# Mutating an antibody Fv against a Microviridae nonstructural protein

Target, a nonstructural protein from unclassified Microviridae (possibly one domain of it): MIYKIYSIFDAKVEAYLAPIFLRSHGEAIRSFEGAALDEKSQFHRNAEDYTLFHLGEFDDSTALFQMEMIPVPLAKAHEVLARQASAA

Starting Fv: VH: QVQLVQSGAEVKKPGSSVKVSCRASGGSFSNTVISWVRQAPGQGLEWMGGINPKDGILHYAQKFQGRVTITADASTSTAYMELSSLRSEDTAVYYCARSEILKSKREPYTLLSFDYWGQGTLVTVSS VL: AIRMTQSPSSVSASVGDRVTITCRASQSIYTYLAWYQQKPGKAPKLLIYSTNTLQSGVPSRFSGSGSGTDFTLTISSLQPEDFATYYCQQYLTQPWTFGPGTKVDIK

Folding the sequences together gives this model.
Amino acid sequence: MIYKIYSIFDAKVEAYLAPIFLRSHGEAIRSFEGAALDEKSQFHRNAEDYTLFHLGEFDDSTALFQMEMIPVPLAKAHEVLARQASAA
Amino acid sequence: QVQLVQSGAEVKKPGSSVKVSCRASGGSFSNTVISWVRQAPGQGLEWMGGINPKDGILHYAQKFQGRVTITADASTSTAYMELSSLRSEDTAVYYCARSEILKSKREPYTLLSFDYWGQGTLVTVSS
Amino acid sequence: AIRMTQSPSSVSASVGDRVTITCRASQSIYTYLAWYQQKPGKAPKLLIYSTNTLQSGVPSRFSGSGSGTDFTLTISSLQPEDFATYYCQQYLTQPWTFGPGTKVDIK
Repeated sequence: MIYKIYSIFDAKVEAYLAPIFLRSHGEAIRSFEGAALDEKSQFHRNAEDYTLFHLGEFDDSTALFQMEMIPVPLAKAHEVLARQASAA
Repeated sequence: QVQLVQSGAEVKKPGSSVKVSCRASGGSFSNTVISWVRQAPGQGLEWMGGINPKDGILHYAQKFQGRVTITADASTSTAYMELSSLRSEDTAVYYCARSEILKSKREPYTLLSFDYWGQGTLVTVSS
Repeated sequence: AIRMTQSPSSVSASVGDRVTITCRASQSIYTYLAWYQQKPGKAPKLLIYSTNTLQSGVPSRFSGSGSGTDFTLTISSLQPEDFATYYCQQYLTQPWTFGPGTKVDIK
């Protein structure tokens, strides 16, 4: 089975949050967007600071990682908020 | 002044392999991605794959998976591309190209795209 | 992989003409779009990165615009040295992909 590896970059502390393993980009993006739209979350209040990245993959049959050459940005919290404002 | 100098032209028979070198000078090798891009006669540009020399992490375009091997030697600032099981349709100019990795507080991984290119290496595959 | 298309495939133009080339991505690439110029027998040369930022040494008659999926390269007043093939390229996600090219010829 191939797990996909994601993290959120926090620009204020200039660091990535602990990575999470999910099955798809769609799942990761949906979860991140939900967090960004939650008015009580730090991803909402400080949306300019958070970006979701794909880092690589993990194969549980071999225990091997295949990492991206550079982390790939998938979503930015402030753009999620901007899209919701436009859709109203 | 960044320069990328590639190895010379090669003529190959079908079924053989070719290895092209790309030596970088005048800039940081470890804060870049080195890519290989080919161009068949009269055709467009095709990205084959790339490598981050700092950690050796690489990515191959699916079309070339299993036939291409990309490596880098940070001590000589040189990247290599080897293409095996050559066919006539592999006749092309092979370029190496550099992307500088920029870091800022808000954009931790910003690429400048391919800001420097090697001169190209013509590989001719003929029976 | 993200597919890139360009329009037109070729254009014949005179010195002094305004030339516009469009590029379209199959999904959003935000602003991670570059333009290259290539002359016969030469390596491509970077003109514009991040959609609209001119590379050092590139004349101001070149400009880029767009975002998301639709992008444009404009040459405001074509010069003799601008007859070449122009490629767009996305560099958001691997595999990085190029457009098929637009050839600009002397009329």

The site centres on the target's Met69–Ile70–Pro71 loop, the strand residues flanking it, and the aromatic Phe9, Tyr16 and Phe53. Binder residues are labelled VH or VL and numbered sequentially along each chain; unlabelled residues are the target's. All structures and binding outcomes are computed, not measured.

## Candidate 1

If the binder is given VH Val33Gln/Leu58Phe/Arg106Lys, it will likely bind the target worse. No reliable pose emerges. VH Val33 lies against Met69 and Ile70, a greasy patch that may suit polar glutamine poorly. The starting design stays.

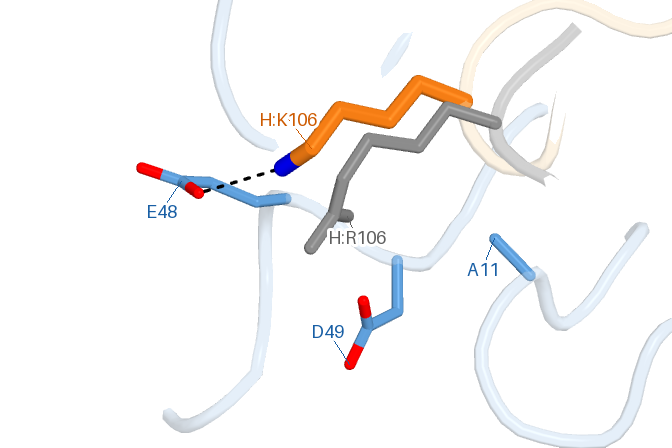
VH Arg106Lys with Ala11, Glu48 and Asp49, the old side chain gray, the new orange and target residues blue. Each close-up shows one of several predicted models, with close polar atoms joined by dashes; the description keeps to bonds found in a majority of the models.

## Candidate 2

In this binder, VH Val33Ala/Leu58Val/Pro108Ala is predicted to reduce binding. The pose is uncertain. Alanine offers less surface than VH Val33 presents to Met69 and Ile70, or VH Pro108 to Phe9 and Phe53, so lost packing is plausible.

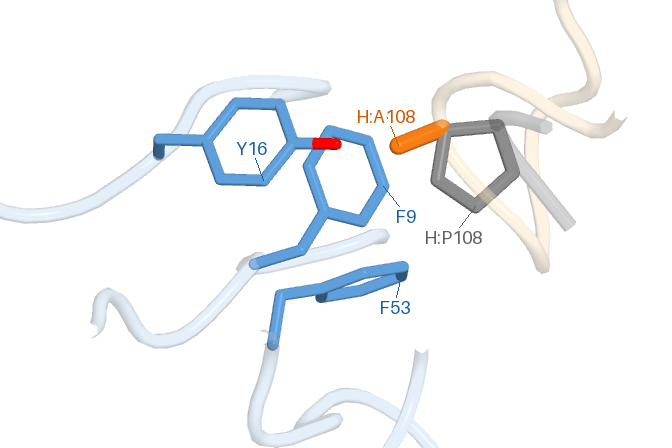
VH Pro108Ala with Phe9, Tyr16 and Phe53.

## Candidate 3

Carrying VH Gly50Tyr/Arg106Lys/Tyr109Leu, the binder is expected to attach much less firmly. Its placement is unresolved. VH Gly50 grazes Met69 and may leave no room for a ring, while leucine removes the aromatic face that VH Tyr109 lays on Ile70 and Pro71.

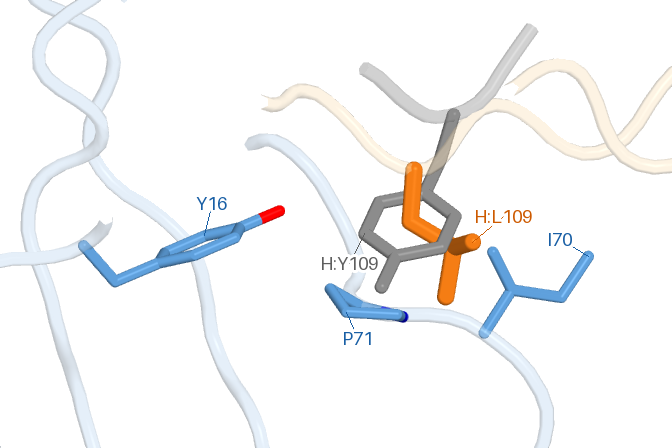
VH Tyr109Leu, overlaid on the earlier pose, with Tyr16, Ile70 and Pro71.

## Candidate 4

For the VH Ile57Pro and VL Tyr30Leu variant, predicted affinity falls sharply, with no dependable pose. VH Ile57 covers Met67 and Met69, and proline could distort CDR-H2 there. VL Tyr30 only skims Leu74, Ala75 and Glu79.

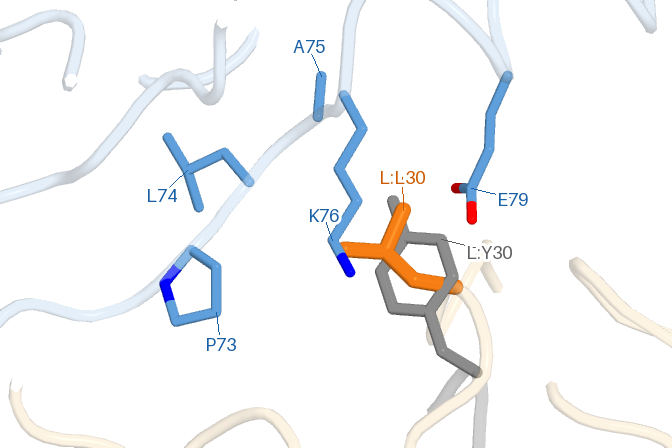
VL Tyr30Leu with Leu74, Ala75 and Glu79.

## Candidate 5

Given VH Leu58Thr/Glu107His, the binder will likely bind about as well as before. The hydrogen bond from VH 58 to Gln66 survives, as befits a bond made by the backbone. Histidine still rests on Lys76 but gives up the salt bridge, which therefore looks dispensable. Neither mutation is kept.

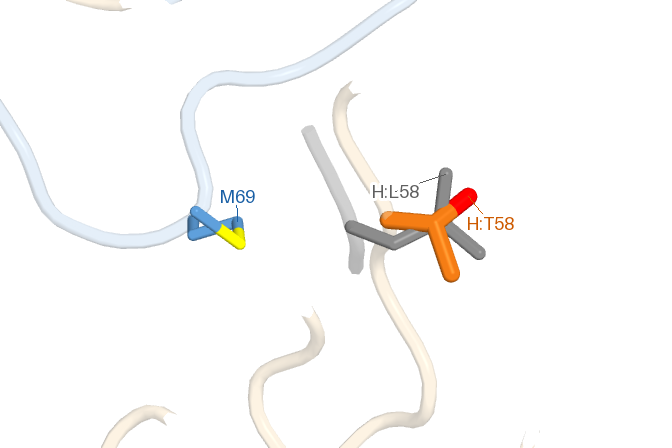
VH Leu58Thr with Met69.

## Candidate 6

In this binder, VH Leu58Thr with VL Tyr30Phe is predicted to boost binding. VH Thr58 retains the backbone bond to Gln66. VL Phe30 settles onto Leu74, which tyrosine only brushed; shedding the hydroxyl may suit that nonpolar neighbour, though neither mutation is tested alone. This becomes the running best.

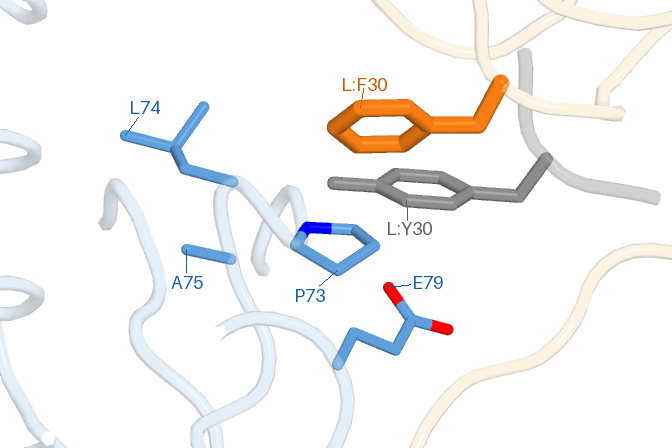
VL Tyr30Phe with Pro73, Leu74, Ala75 and Glu79.

## Candidate 7

Carrying VH Gly50Thr/Ile51Tyr/Lys105Phe, the binder is expected to hold far less firmly. No convincing pose forms. The original residues make only glancing contact: VH 50 and 51 with Met69, VH 105 with Phe9, Ala11 and Glu14. Added bulk may crowd CDR-H2.

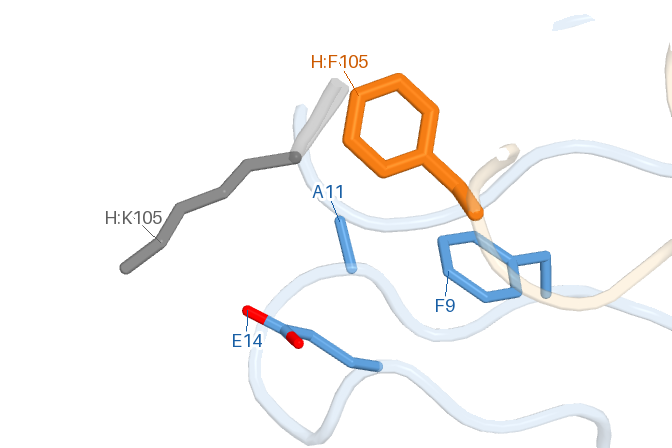
VH Lys105Phe, overlaid on the earlier pose, with Phe9, Ala11 and Glu14.

## Candidate 8

For the VH Val33Ile/Arg106Gly and VL Gln94Pro variant, predicted affinity rises. VH Ile33 and VL Pro94 keep their predecessors' contact with Met69, using more hydrophobic side chains. VH Gly106 drops the hydrogen bond to the Glu48 backbone and just grazes Phe9 and Ala11.

CDR-H3 seems to resettle: VH Pro108 takes over Tyr16 from VH Tyr109, which gains a hydrogen bond to the Pro71 backbone. VH Thr58 loses Gln66, and VH Leu111 eases off Ile70. Credit cannot be divided, and all three mutations carry forward.

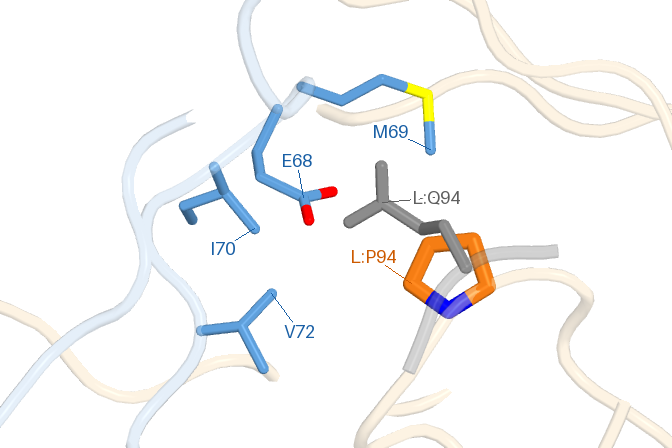
VL Gln94Pro with Glu68, Met69, Ile70 and Val72.

## Candidate 9

If the binder is given VH Asn52Asp/Glu107Phe and VL Tyr32Val, it will likely bind much worse. The pose is indeterminate. VH Asn52 hydrogen-bonds to the Met69 backbone, and aspartate lacks its side-chain donor. The mutations also remove the VL Tyr32 ring from Pro73 and the charge opposite Lys76.

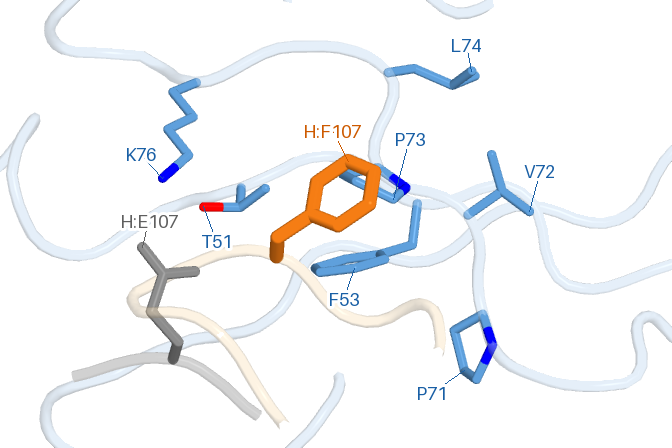
VH Glu107Phe, overlaid on the earlier pose, with Phe53, Leu74 and Lys76.

## Candidate 10

In this binder, VH Tyr109Pro with VL Tyr32Glu/Pro94Ile greatly reduces predicted binding. No trustworthy pose results. Aromatic rings pack well against proline, and this candidate strips them from both Pro71 and Pro73, a possible cause. VL 94, beside Met69, changes shape too.

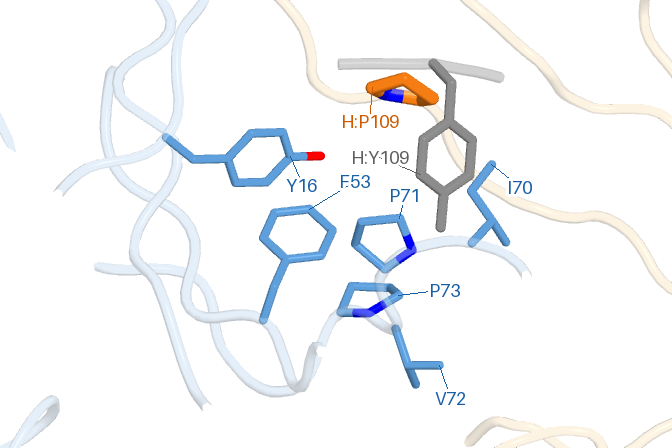
VH Tyr109Pro with Tyr16, Ile70 and Pro71.

## Candidate 11

Carrying VH Ile33Gln/Gly106Lys/Leu111Phe, the binder is expected to attach far less firmly, and cannot be placed reliably. Glutamine again replaces a hydrophobic partner of Met69, as in candidate 1. The other mutations add bulk where contact was light, near Phe9, Ala11 and Ile70.

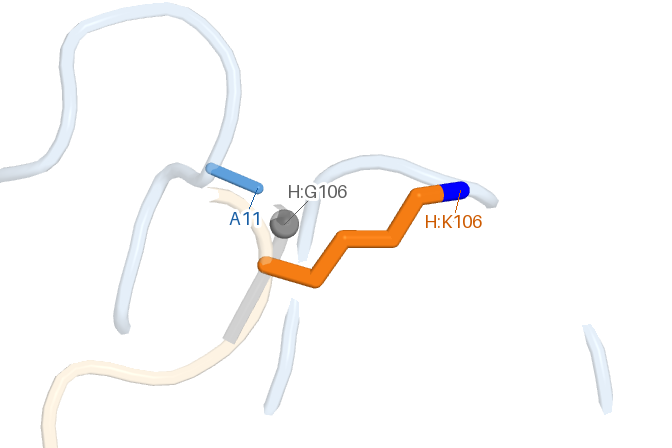
VH Gly106Lys with Ala11.

## Candidate 12

For the VH Asp55Tyr/Leu112Ile variant, predicted affinity rises. Neither position touches the target consistently, before or after, so direct contacts do not explain the gain. VH Ile33 now also reaches Ile70, hinting at an indirect shift in the loops. This is the new running best.

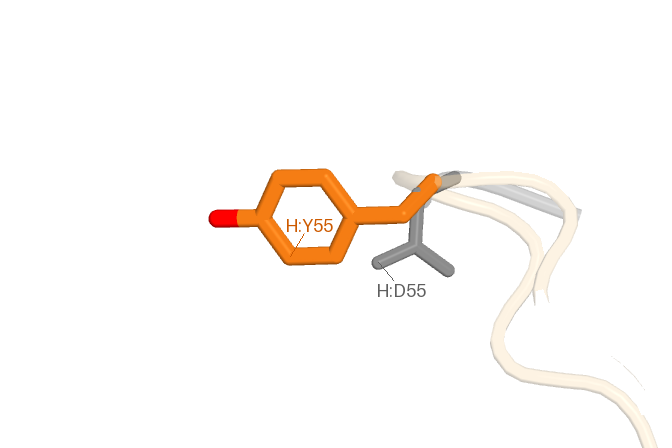
VH Asp55Tyr, with no target residue near enough to draw.

## Candidate 13

Given VH Asn52Ser/Ile57Val/Tyr109His, the binder will likely bind far worse. Yet VH Ser52 keeps the Met69 backbone bond, VH Val57 still meets Met67 and Met69, and VH His109 retains Ile70 and Pro71 while adding Phe53. VH His59 even gains a bond to the Met67 backbone. The contacts leave the drop unexplained, though each replacement is smaller and may fit less snugly.

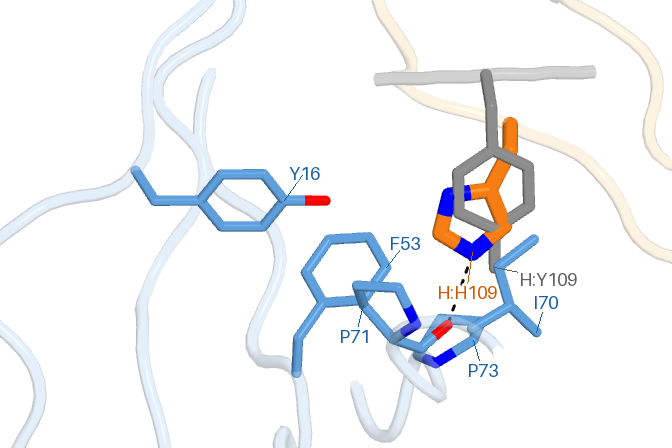
VH Tyr109His with Phe53, Ile70 and Pro71.

## Candidate 14

In this binder, VH Gly106Val/Pro108Val is predicted to reduce binding greatly. VH Val106 only brushes Phe9, and VH Val108 loses proline's hold on Phe9, Tyr16 and Phe53. VH Trp47 also leaves Met69. The emptied aromatic patch is a likely cause, although replacing glycine could reshape the loop as well.

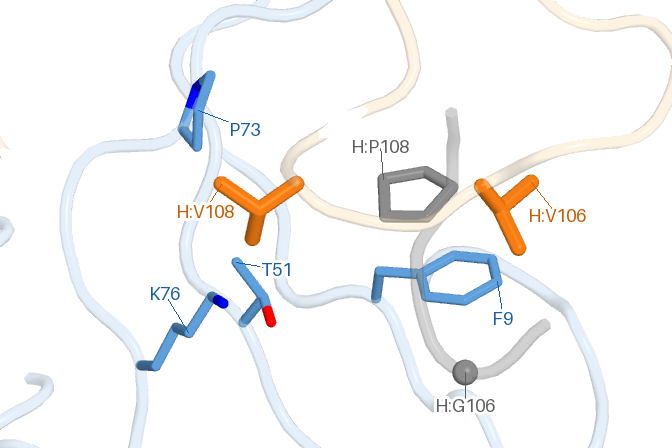
VH Gly106Val/Pro108Val, the old binder overlaid on the new pose, with Phe9, Thr51, Pro73 and Lys76.

## Candidate 15

Carrying VH Leu102Ile and VL Leu92Tyr, the binder is expected to attach with about equal firmness. VH 102 has no stable target contact either way. VL Tyr92 keeps Pro73, bonds to its backbone and adds Val72. VH Thr58 and His59 gain hydrogen bonds, and VH Lys103 pairs with Glu14. But VH Trp47 leaves Met69 and VL Phe30 leaves Leu74, perhaps cancelling these gains. The running best stands.

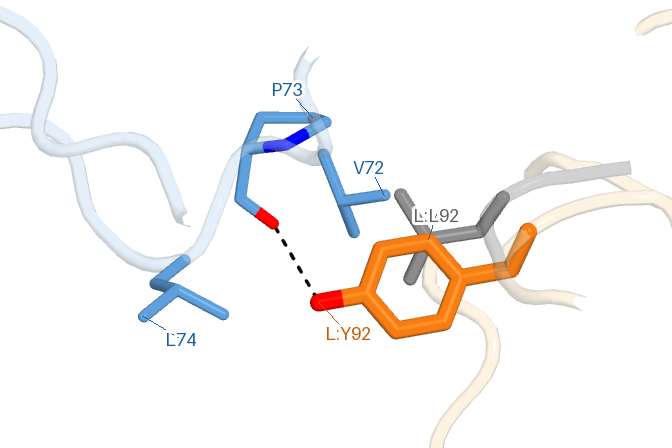
VL Leu92Tyr with Val72, Pro73 and Leu74.

## Candidate 16

For the VH Gly50Ile and VL Tyr32Phe variant, predicted affinity falls steeply, with no settled pose. Phenylalanine preserves the ring that meets Pro73, so suspicion falls on crowding at VH 50, near Met69. A role for the lost hydroxyl cannot be excluded.

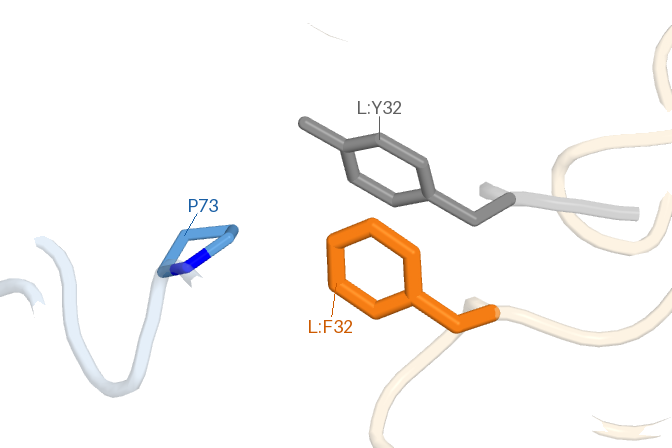
VL Tyr32Phe with Pro73.

## Final design

The best overall is candidate 12: VH: QVQLVQSGAEVKKPGSSVKVSCRASGGSFSNTIISWVRQAPGQGLEWMGGINPKYGITHYAQKFQGRVTITADASTSTAYMELSSLRSEDTAVYYCARSEILKSKGEPYTLISFDYWGQGTLVTVSS VL: AIRMTQSPSSVSASVGDRVTITCRASQSIFTYLAWYQQKPGKAPKLLIYSTNTLQSGVPSRFSGSGSGTDFTLTISSLQPEDFATYYCQQYLTPPWTFGPGTKVDIK

It carries VH Val33Ile/Asp55Tyr/Leu58Thr/Arg106Gly/Leu112Ile and VL Tyr30Phe/Gln94Pro. It is predicted to bind far better than the start, with moderate confidence in the interface.

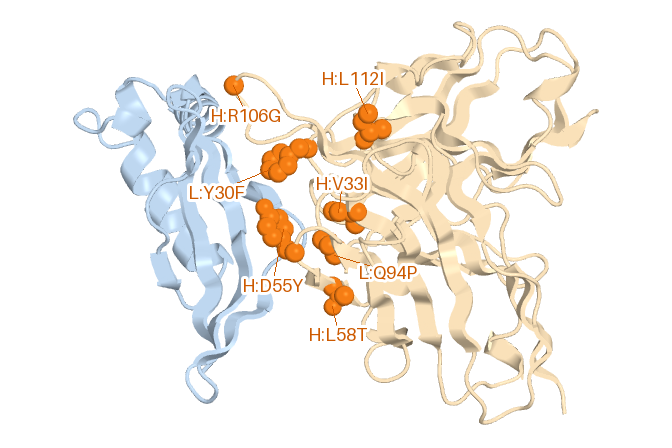
The final complex, target pale blue and binder pale orange, with mutated side chains as orange spheres.

## What this target wants

The predictions favor close, largely hydrophobic coverage of Met67 through Leu74. Around Met69 and Ile70 they favor isoleucine at VH 33, 57 and 101, the rings of VH Trp47 and His59, and VH Asn52 bonding to the Met69 backbone. VH Pro108 suits the Phe9, Tyr16 and Phe53 patch, and VH Tyr109 suits Ile70 and Pro71. VL Tyr32 and Leu92 cover Pro73, while VL Phe30 covers Leu74.

Salt bridges and extra hydrogen bonds appear to matter less than this fit. The predictions disfavor any of the tested side chains at VH Gly50, glutamine or alanine at VH 33, and the replacements tried for VH Asn52, Ile57, Pro108, Tyr109 and VL Tyr32. Since every candidate combines mutations, each of these preferences is an inference.